The target is a DUF4783 domain-containing protein from the Bacteroidota/Chlorobiota group of bacteria. The site of interest combines a helical face (Q83, L86, V87, R89, T90, F91, R93 and D94) with strand residues (L72, A75, M77 and Y79) and loop residues (F73, G74 and F95). It offers a mix of aliphatic, aromatic and polar side chains, with a few charges along the helix.

The target sequence: MQHGSAVDFVRQVRTYMRVFGLVMLPLVVLTYGEVRAQSSGERVLREIEAAFARGAEQEIMRRAADRIEIALFGANMLYSEAQAQLVLRTFFRDFPPRRFVFEEVSRNGPDWFAAGSYWHADGTEPFRIYVRLQERAGTWALRSIRINQRVRR

The starting design, a helical minibinder of 64 residues: MSRFEKYLEIVKNSSFEETKKEIEELVEKAGDEFKEFYEQLSEEELRESPFVLFLLVDEFIEKK

Predicted starting complex, target first:
Amino acid sequence: MQHGSAVDFVRQVRTYMRVFGLVMLPLVVLTYGEVRAQSSGERVLREIEAAFARGAEQEIMRRAADRIEIALFGANMLYSEAQAQLVLRTFFRDFPPRRFVFEEVSRNGPDWFAAGSYWHADGTEPFRIYVRLQERAGTWALRSIRINQRVRR
Amino acid sequence: MSRFEKYLEIVKNSSFEETKKEIEELVEKAGDEFKEFYEQLSEEELRESPFVLFLLVDEFIEKK
């Protein structure tokens, strides 16, 4: 019996497949790979979601790139980490969150976009918050935040 | 309107000179310590991040 041959490896795999069933092993490999990739991005997204829901600007900034674009009610600026932290801290002070979840998520390979409604006061329309995440070399970073105000009715 | 919205509106819709005037009104309220910091800023620094400066002086006033 020769070791290291591709024929021997295939024979071993076929034996295990007979014992554990053919469909389960390929599904596990496929779902593990997809779950691992989705799980890392999904974890970052959930962390950002929870941070917005708690008004925890430090948690948001933990995932941010060195320079982050923040668009506030139509005013778009590129901020340093320290500047962005101040902007977000003040935003949460003046608009303490009551509820936030991401309602829409677009997952396009290494570029994810998410949007949700940011509830901060009774009897007002929520703000709409959009975020962009980008994966590079296994690391997901927050690249932009957009906060839109709804027109009062 | 919140102070956050007010300061952002000023920065978006006012000239730099009008924005600077509004900031300086807050600097007077903040007192001498902040005013000394403010007076060390160059014109370029003031023009770069007036919204950030609004937030800094506002936070300083609140902590006093």

All the structures and effects described here are model predictions, and none has been tested in an experiment. Each variant is built on and compared with the best design so far, called the template. Mutations always refer to the binder. The starting design is the first template, and it cannot be placed reliably on the target, so its residues have no contacts we can trust.

The first variant combines S49K, in a loop, with L55F and E59F in the binder's fifth helix. It underperforms in silico, and its position on the target remains uncertain. Two added aromatic rings offer more hydrophobic surface, but that is useful only if the target has somewhere to bury them.

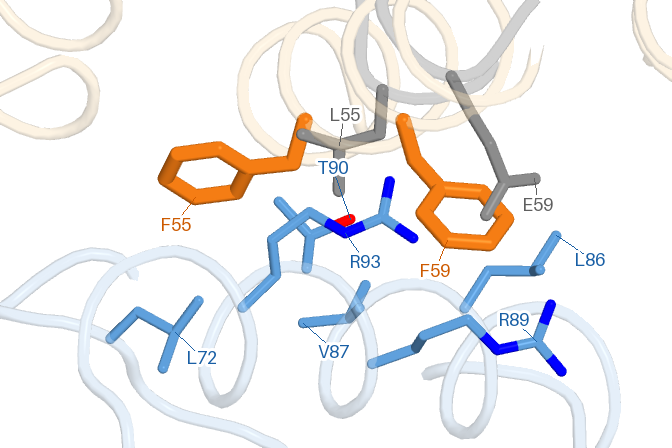
Binder mutations E59F and L55F with target L72, L86, V87, R89, T90 and R93, with old side chains in gray, new ones in orange and target residues in blue. Dashes in these pictures mark polar contacts in a single prediction; the discussion ignores those that don't recur across predictions.

E5D shortens an acidic side chain in the first helix by one methylene group. The predicted effect is negative, and no clear binding mode emerges. Aspartate keeps the charge but has less nonpolar stem and a lower helix propensity than glutamate, either of which could matter.

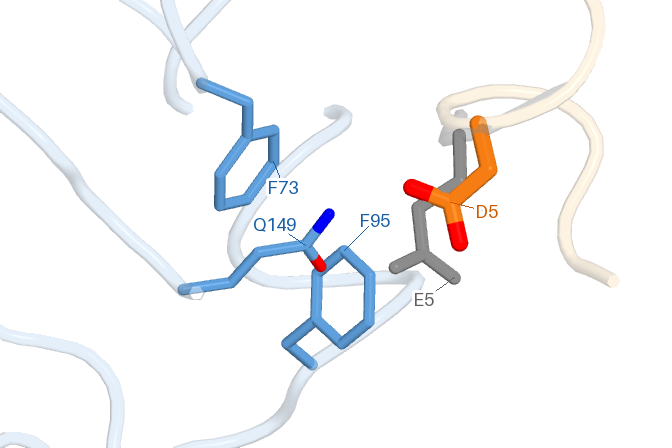
Binder mutation E5D with target F73, F95 and Q149.

Also in the first helix, F4R trades an aromatic ring for a positive charge, while L8I moves a branch closer to the backbone. The pair is predicted to destabilize the complex. The binder's placement is still unresolved, and the two effects cannot be separated.

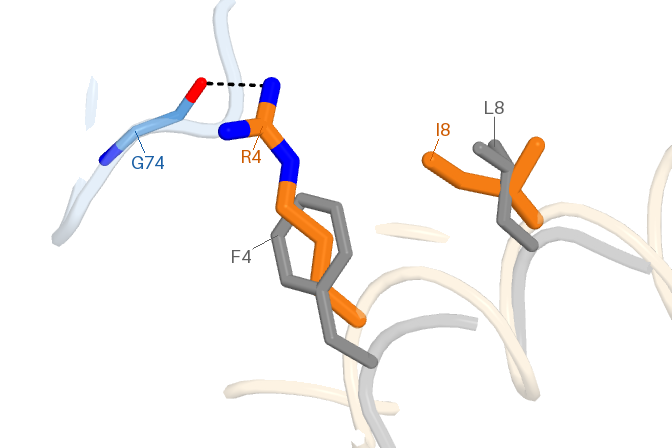
Binder mutations F4R and L8I near target G74, with the old binder superimposed on the new pose.

The next variant introduces two tyrosines, F4Y in the first helix and L56Y in the fifth. Predicted affinity is lower. The first mutation adds only a hydroxyl group and the second adds considerable bulk, but there is no trustworthy interface to show whether either clashes.

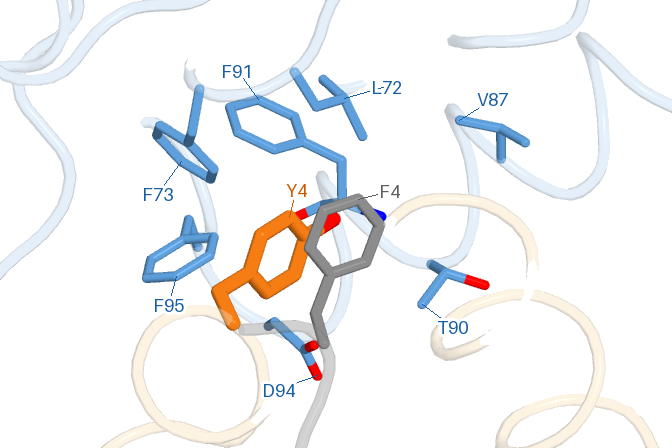
Binder mutation F4Y with target L72, F73, V87, T90, F91, D94 and F95.

V52W and L56V redistribute bulk along the fifth helix, enlarging one side chain and shrinking another a turn away. This variant is predicted to bind more weakly, again without a settled orientation. Both positions stay hydrophobic, so the cost may lie in shape.

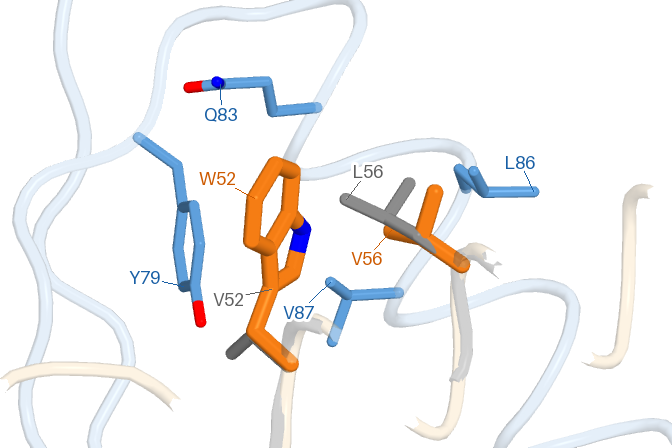
Binder mutations V52W and L56V with target Y79, Q83, L86 and V87, with the old binder superimposed on the new pose.

On the same helix, L55V trims a leucine and E59L replaces an acid with a hydrocarbon side chain. The combination underperforms in silico. Its docking is too uncertain to tell whether the smaller residue or the lost charge is responsible.

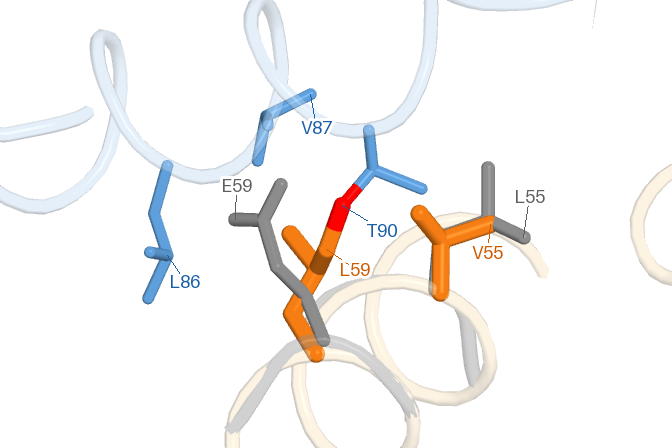
Binder mutations E59L and L55V with target L86, V87 and T90, with the old binder superimposed on the new pose.

F4G removes a ring from the first helix, F51V removes one from the fifth, and E59R reverses a charge. Together they are predicted to destabilize the complex, whose geometry stays undefined. Losing so much nonpolar surface is a plausible cost, as is putting a flexible glycine in a helix.

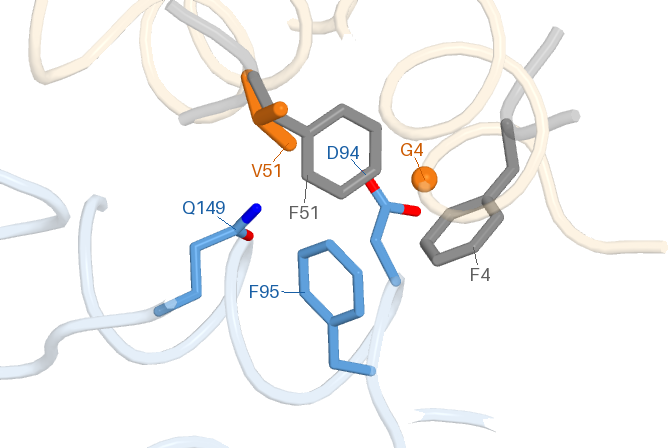
Binder mutations F4G and F51V with target D94, F95 and Q149, with the old binder superimposed on the new pose.

E62Q swaps an acid for an amide of similar size near the end of the fifth helix. Predicted affinity is essentially unchanged, and the binder still finds no definite seat. This charge seems to matter little here, and the mutation is not kept.

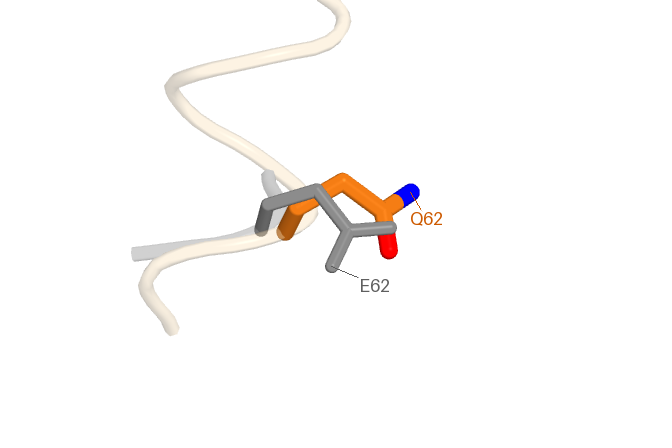
Binder mutation E62Q, with the old binder superimposed on the new pose and no target residue near enough to draw.

L8F and L55Y turn two leucines into aromatic residues, one in the first helix and one in the fifth. The predicted effect is negative. Rings are larger and more rigid than leucine and may be harder to accommodate, although the unreliable model cannot confirm this.

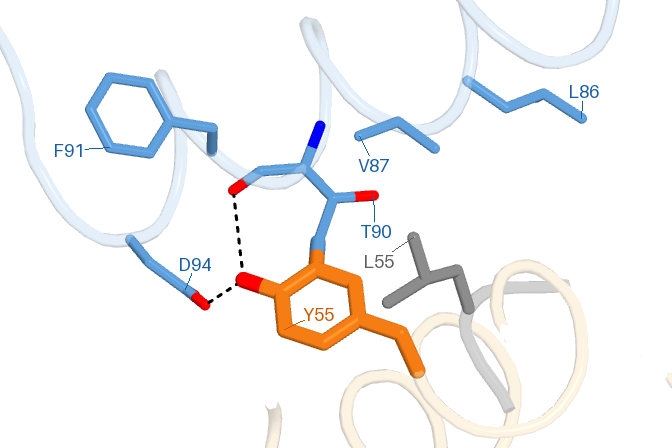
Binder mutation L55Y with target L86, V87, T90, F91 and D94.

E59R now appears alone, putting a positive charge in place of a negative one on the fifth helix. It is predicted to bind more weakly, with the binding mode still in doubt. Because nothing else changes, this result does point to a preference for glutamate over arginine at position 59.

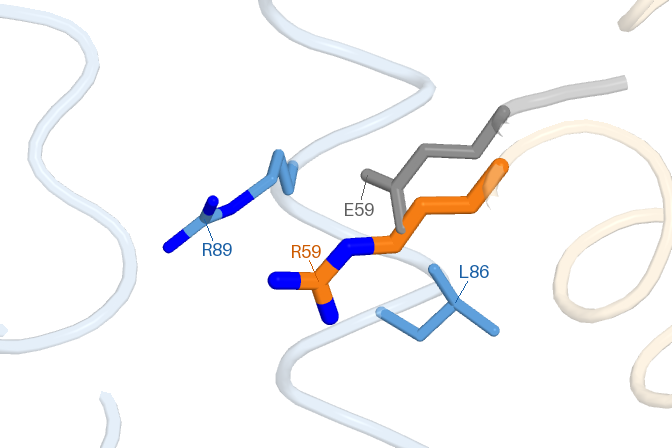
Binder mutation E59R with target L86 and R89.

The next variant combines K12M in the first helix with two loop mutations, S14G and S49N. It outperforms in silico by a wide margin and gives a well-defined complex, so it becomes the template. Binder M12 rests against target A75 and binder N49 against target M77, while G14 makes no consistent contact. Methionine has roughly the reach of lysine without the charge, which probably suits the small nonpolar side chain of alanine. Glycine could help indirectly by freeing the loop's backbone. Since the three arrive together, none can be given the credit alone.

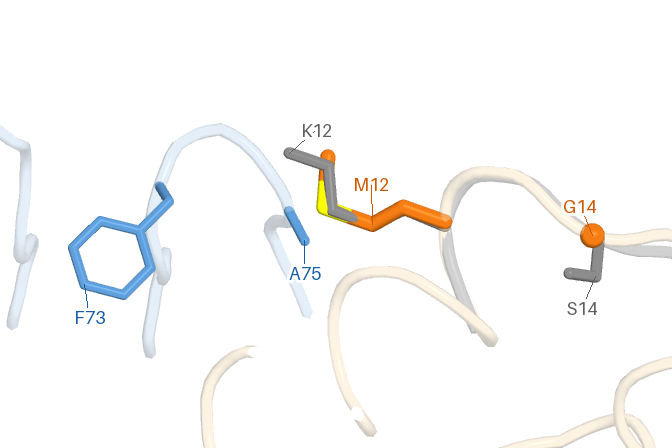
Binder mutations K12M and S14G with target F73 and A75.

E48K and E59R reverse two charges on this template. Binder E48, in the fourth helix, only grazes target M77, while binder E59 forms a salt bridge with target R89. Predicted affinity is lower. K48 has no lasting contact, and the neighboring N49 loses its hold on M77. R59 lies against target L86 but brings its positive charge close to R89. Replacing attraction with repulsion is a likely cost and agrees with the earlier result for E59R alone, though E48K may contribute too.

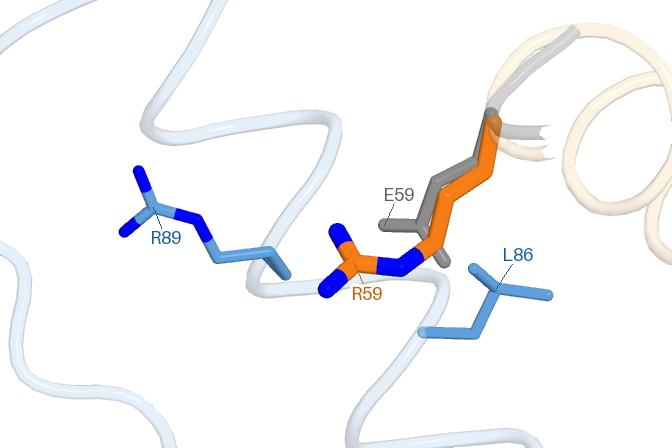
Binder mutation E59R with target L86 and R89.

R3N replaces an arginine at the start of the first helix, where it sits near another positive charge, target R93. The mutation is predicted to destabilize the complex severely. N3 merely brushes target D94. Removing an apparent repulsion might be expected to help, so the contacts do not explain this result. Perhaps arginine supports the helix better, or is attracted to the acidic D94 from a distance.

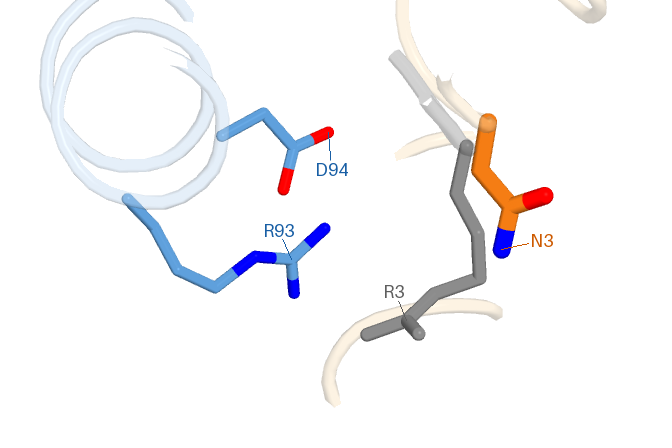
Binder mutation R3N with target R93 and D94.

F4Y returns, this time alone. In the template, binder F4 nestles among target L72, V87, T90, F91, D94 and F95, and its backbone makes a hydrogen bond to D94. The variant is predicted to bind far more weakly, and the binder can no longer be placed with confidence. The likely reason is that this largely hydrophobic pocket has neither room nor a good partner for the added hydroxyl. Burying a polar group costs its hydrogen bonds to water. A snug, nonpolar pocket would also fit the earlier losses in variants with tyrosine, arginine or glycine here, though those carried other mutations.

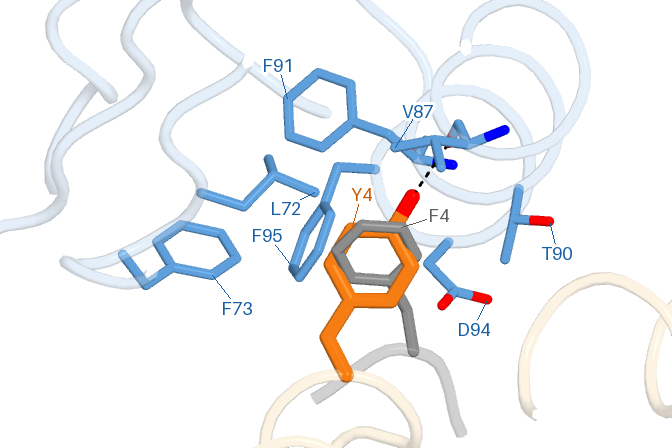
Binder mutation F4Y with target L72, F73, V87, T90, F91, D94 and F95.

F34M changes a residue in the third helix, and K64Q neutralizes the side chain at the C-terminus. Neither original residue is in regular contact with the target. The predicted effect is positive, and both mutations join the template. M34 and Q64 also stay out of the interface, so contacts offer no explanation. The gain may come from the binder's internal packing or its overall charge, and could belong to either mutation or both.

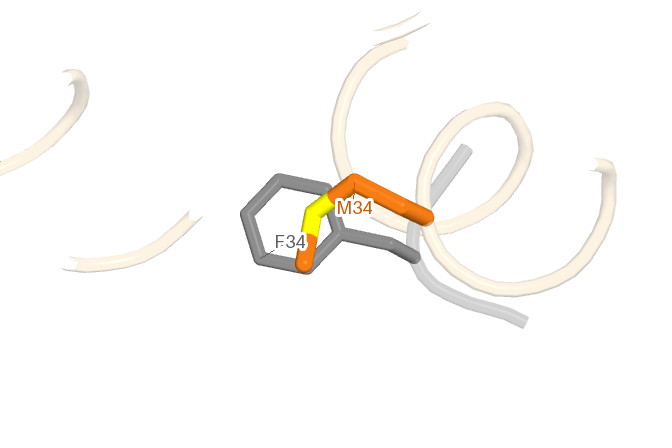
Binder mutation F34M, with no target residue near enough to draw.

E5M revisits the first helix, where binder E5 leans against target F95. It is predicted to stabilize the complex greatly, and is carried forward. M5 keeps the F95 contact and reaches target F73 as well, while binder R3 gains a backbone hydrogen bond to target D94. Methionine's flexible, sulfur-containing side chain is a good partner for aromatic rings, and it probably spares the cost of holding a carboxylate against them. The earlier loss with E5D, which is shorter and still charged, fits this reading.

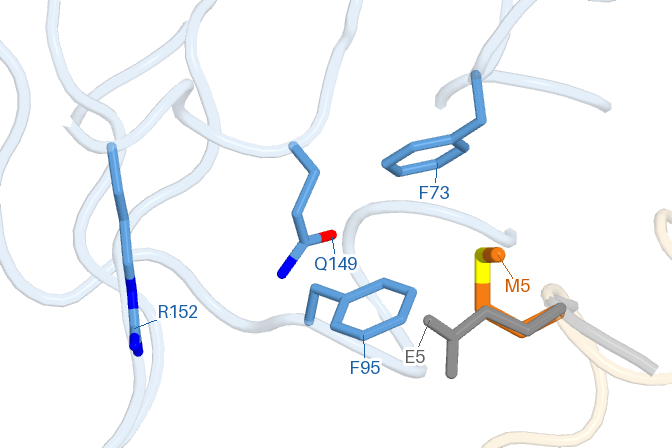
Binder mutation E5M with target F73, F95, Q149 and R152.

L56K puts a charge on the fifth helix, where binder L56 lies against target L86. Predicted affinity stays about the same, and the template keeps its leucine. K56 makes only a glancing contact with L86. This position probably sits at the rim of the interface, where lysine can point its charge into water and a looser contact costs little.

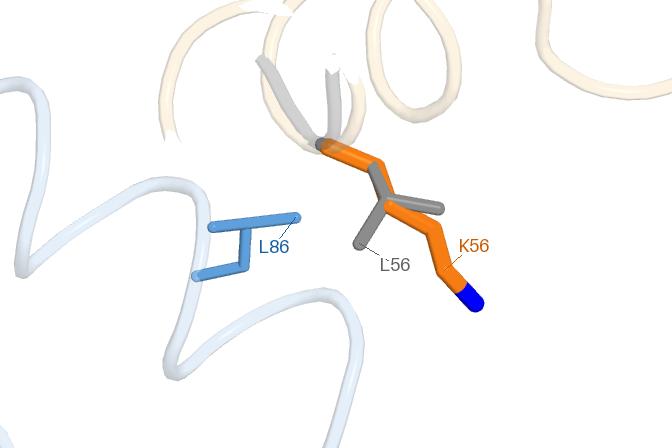
Binder mutation L56K with target L86.

The best design overall carries E5M, K12M, S14G, F34M, S49N and K64Q. It far outperforms the starting design in silico, and its interface is modelled with confidence.

Its sequence: MSRFMKYLEIVMNGSFEETKKEIEELVEKAGDEMKEFYEQLSEEELRENPFVLFLLVDEFIEKQ

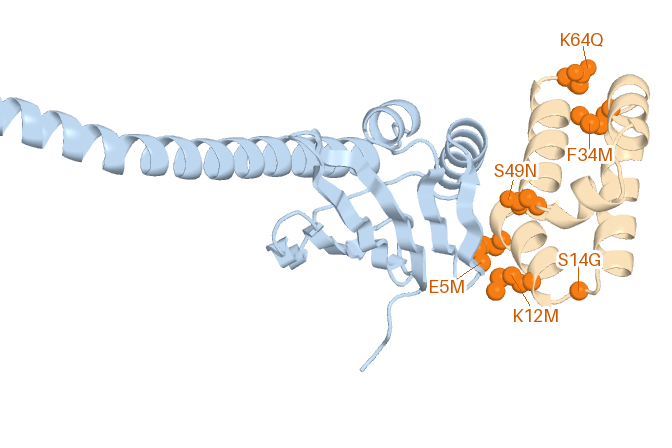
The final complex, with the target in pale blue, the binder in pale orange and the side chains that differ from the start as orange spheres.

For this target, the predictions favor a hydrophobic strip along the binder's first helix. Its anchor is phenylalanine at position 4, in the pocket lined by target L72, V87, T90, F91 and F95. Next to it, a long, uncharged methionine at position 5 covers target F73 and F95. Binder L8 meets target L72 and F73, and binder M12 extends the strip to target A75. At the start of the helix, the backbones of binder R3 and F4 hydrogen-bond to target D94.

The fifth helix supplies a second nonpolar surface, with binder F51 on target L72, V52 on target Y79 and Q83, and L55 on target L86, V87 and T90. Just before it, binder N49 touches target M77. Binder D58 and E59 complete the interface through salt bridges with target R93 and R89, respectively. Position 56 tolerates lysine as well as leucine.

The predictions argue most clearly against a hydroxyl on the ring at position 4, an acid at position 5, asparagine in place of R3 and arginine in place of E59. Reshaping the side chains at 8, 51, 52 and 55 also looks unpromising, but that evidence is weaker, because it comes from combined mutations in a binder whose placement is uncertain.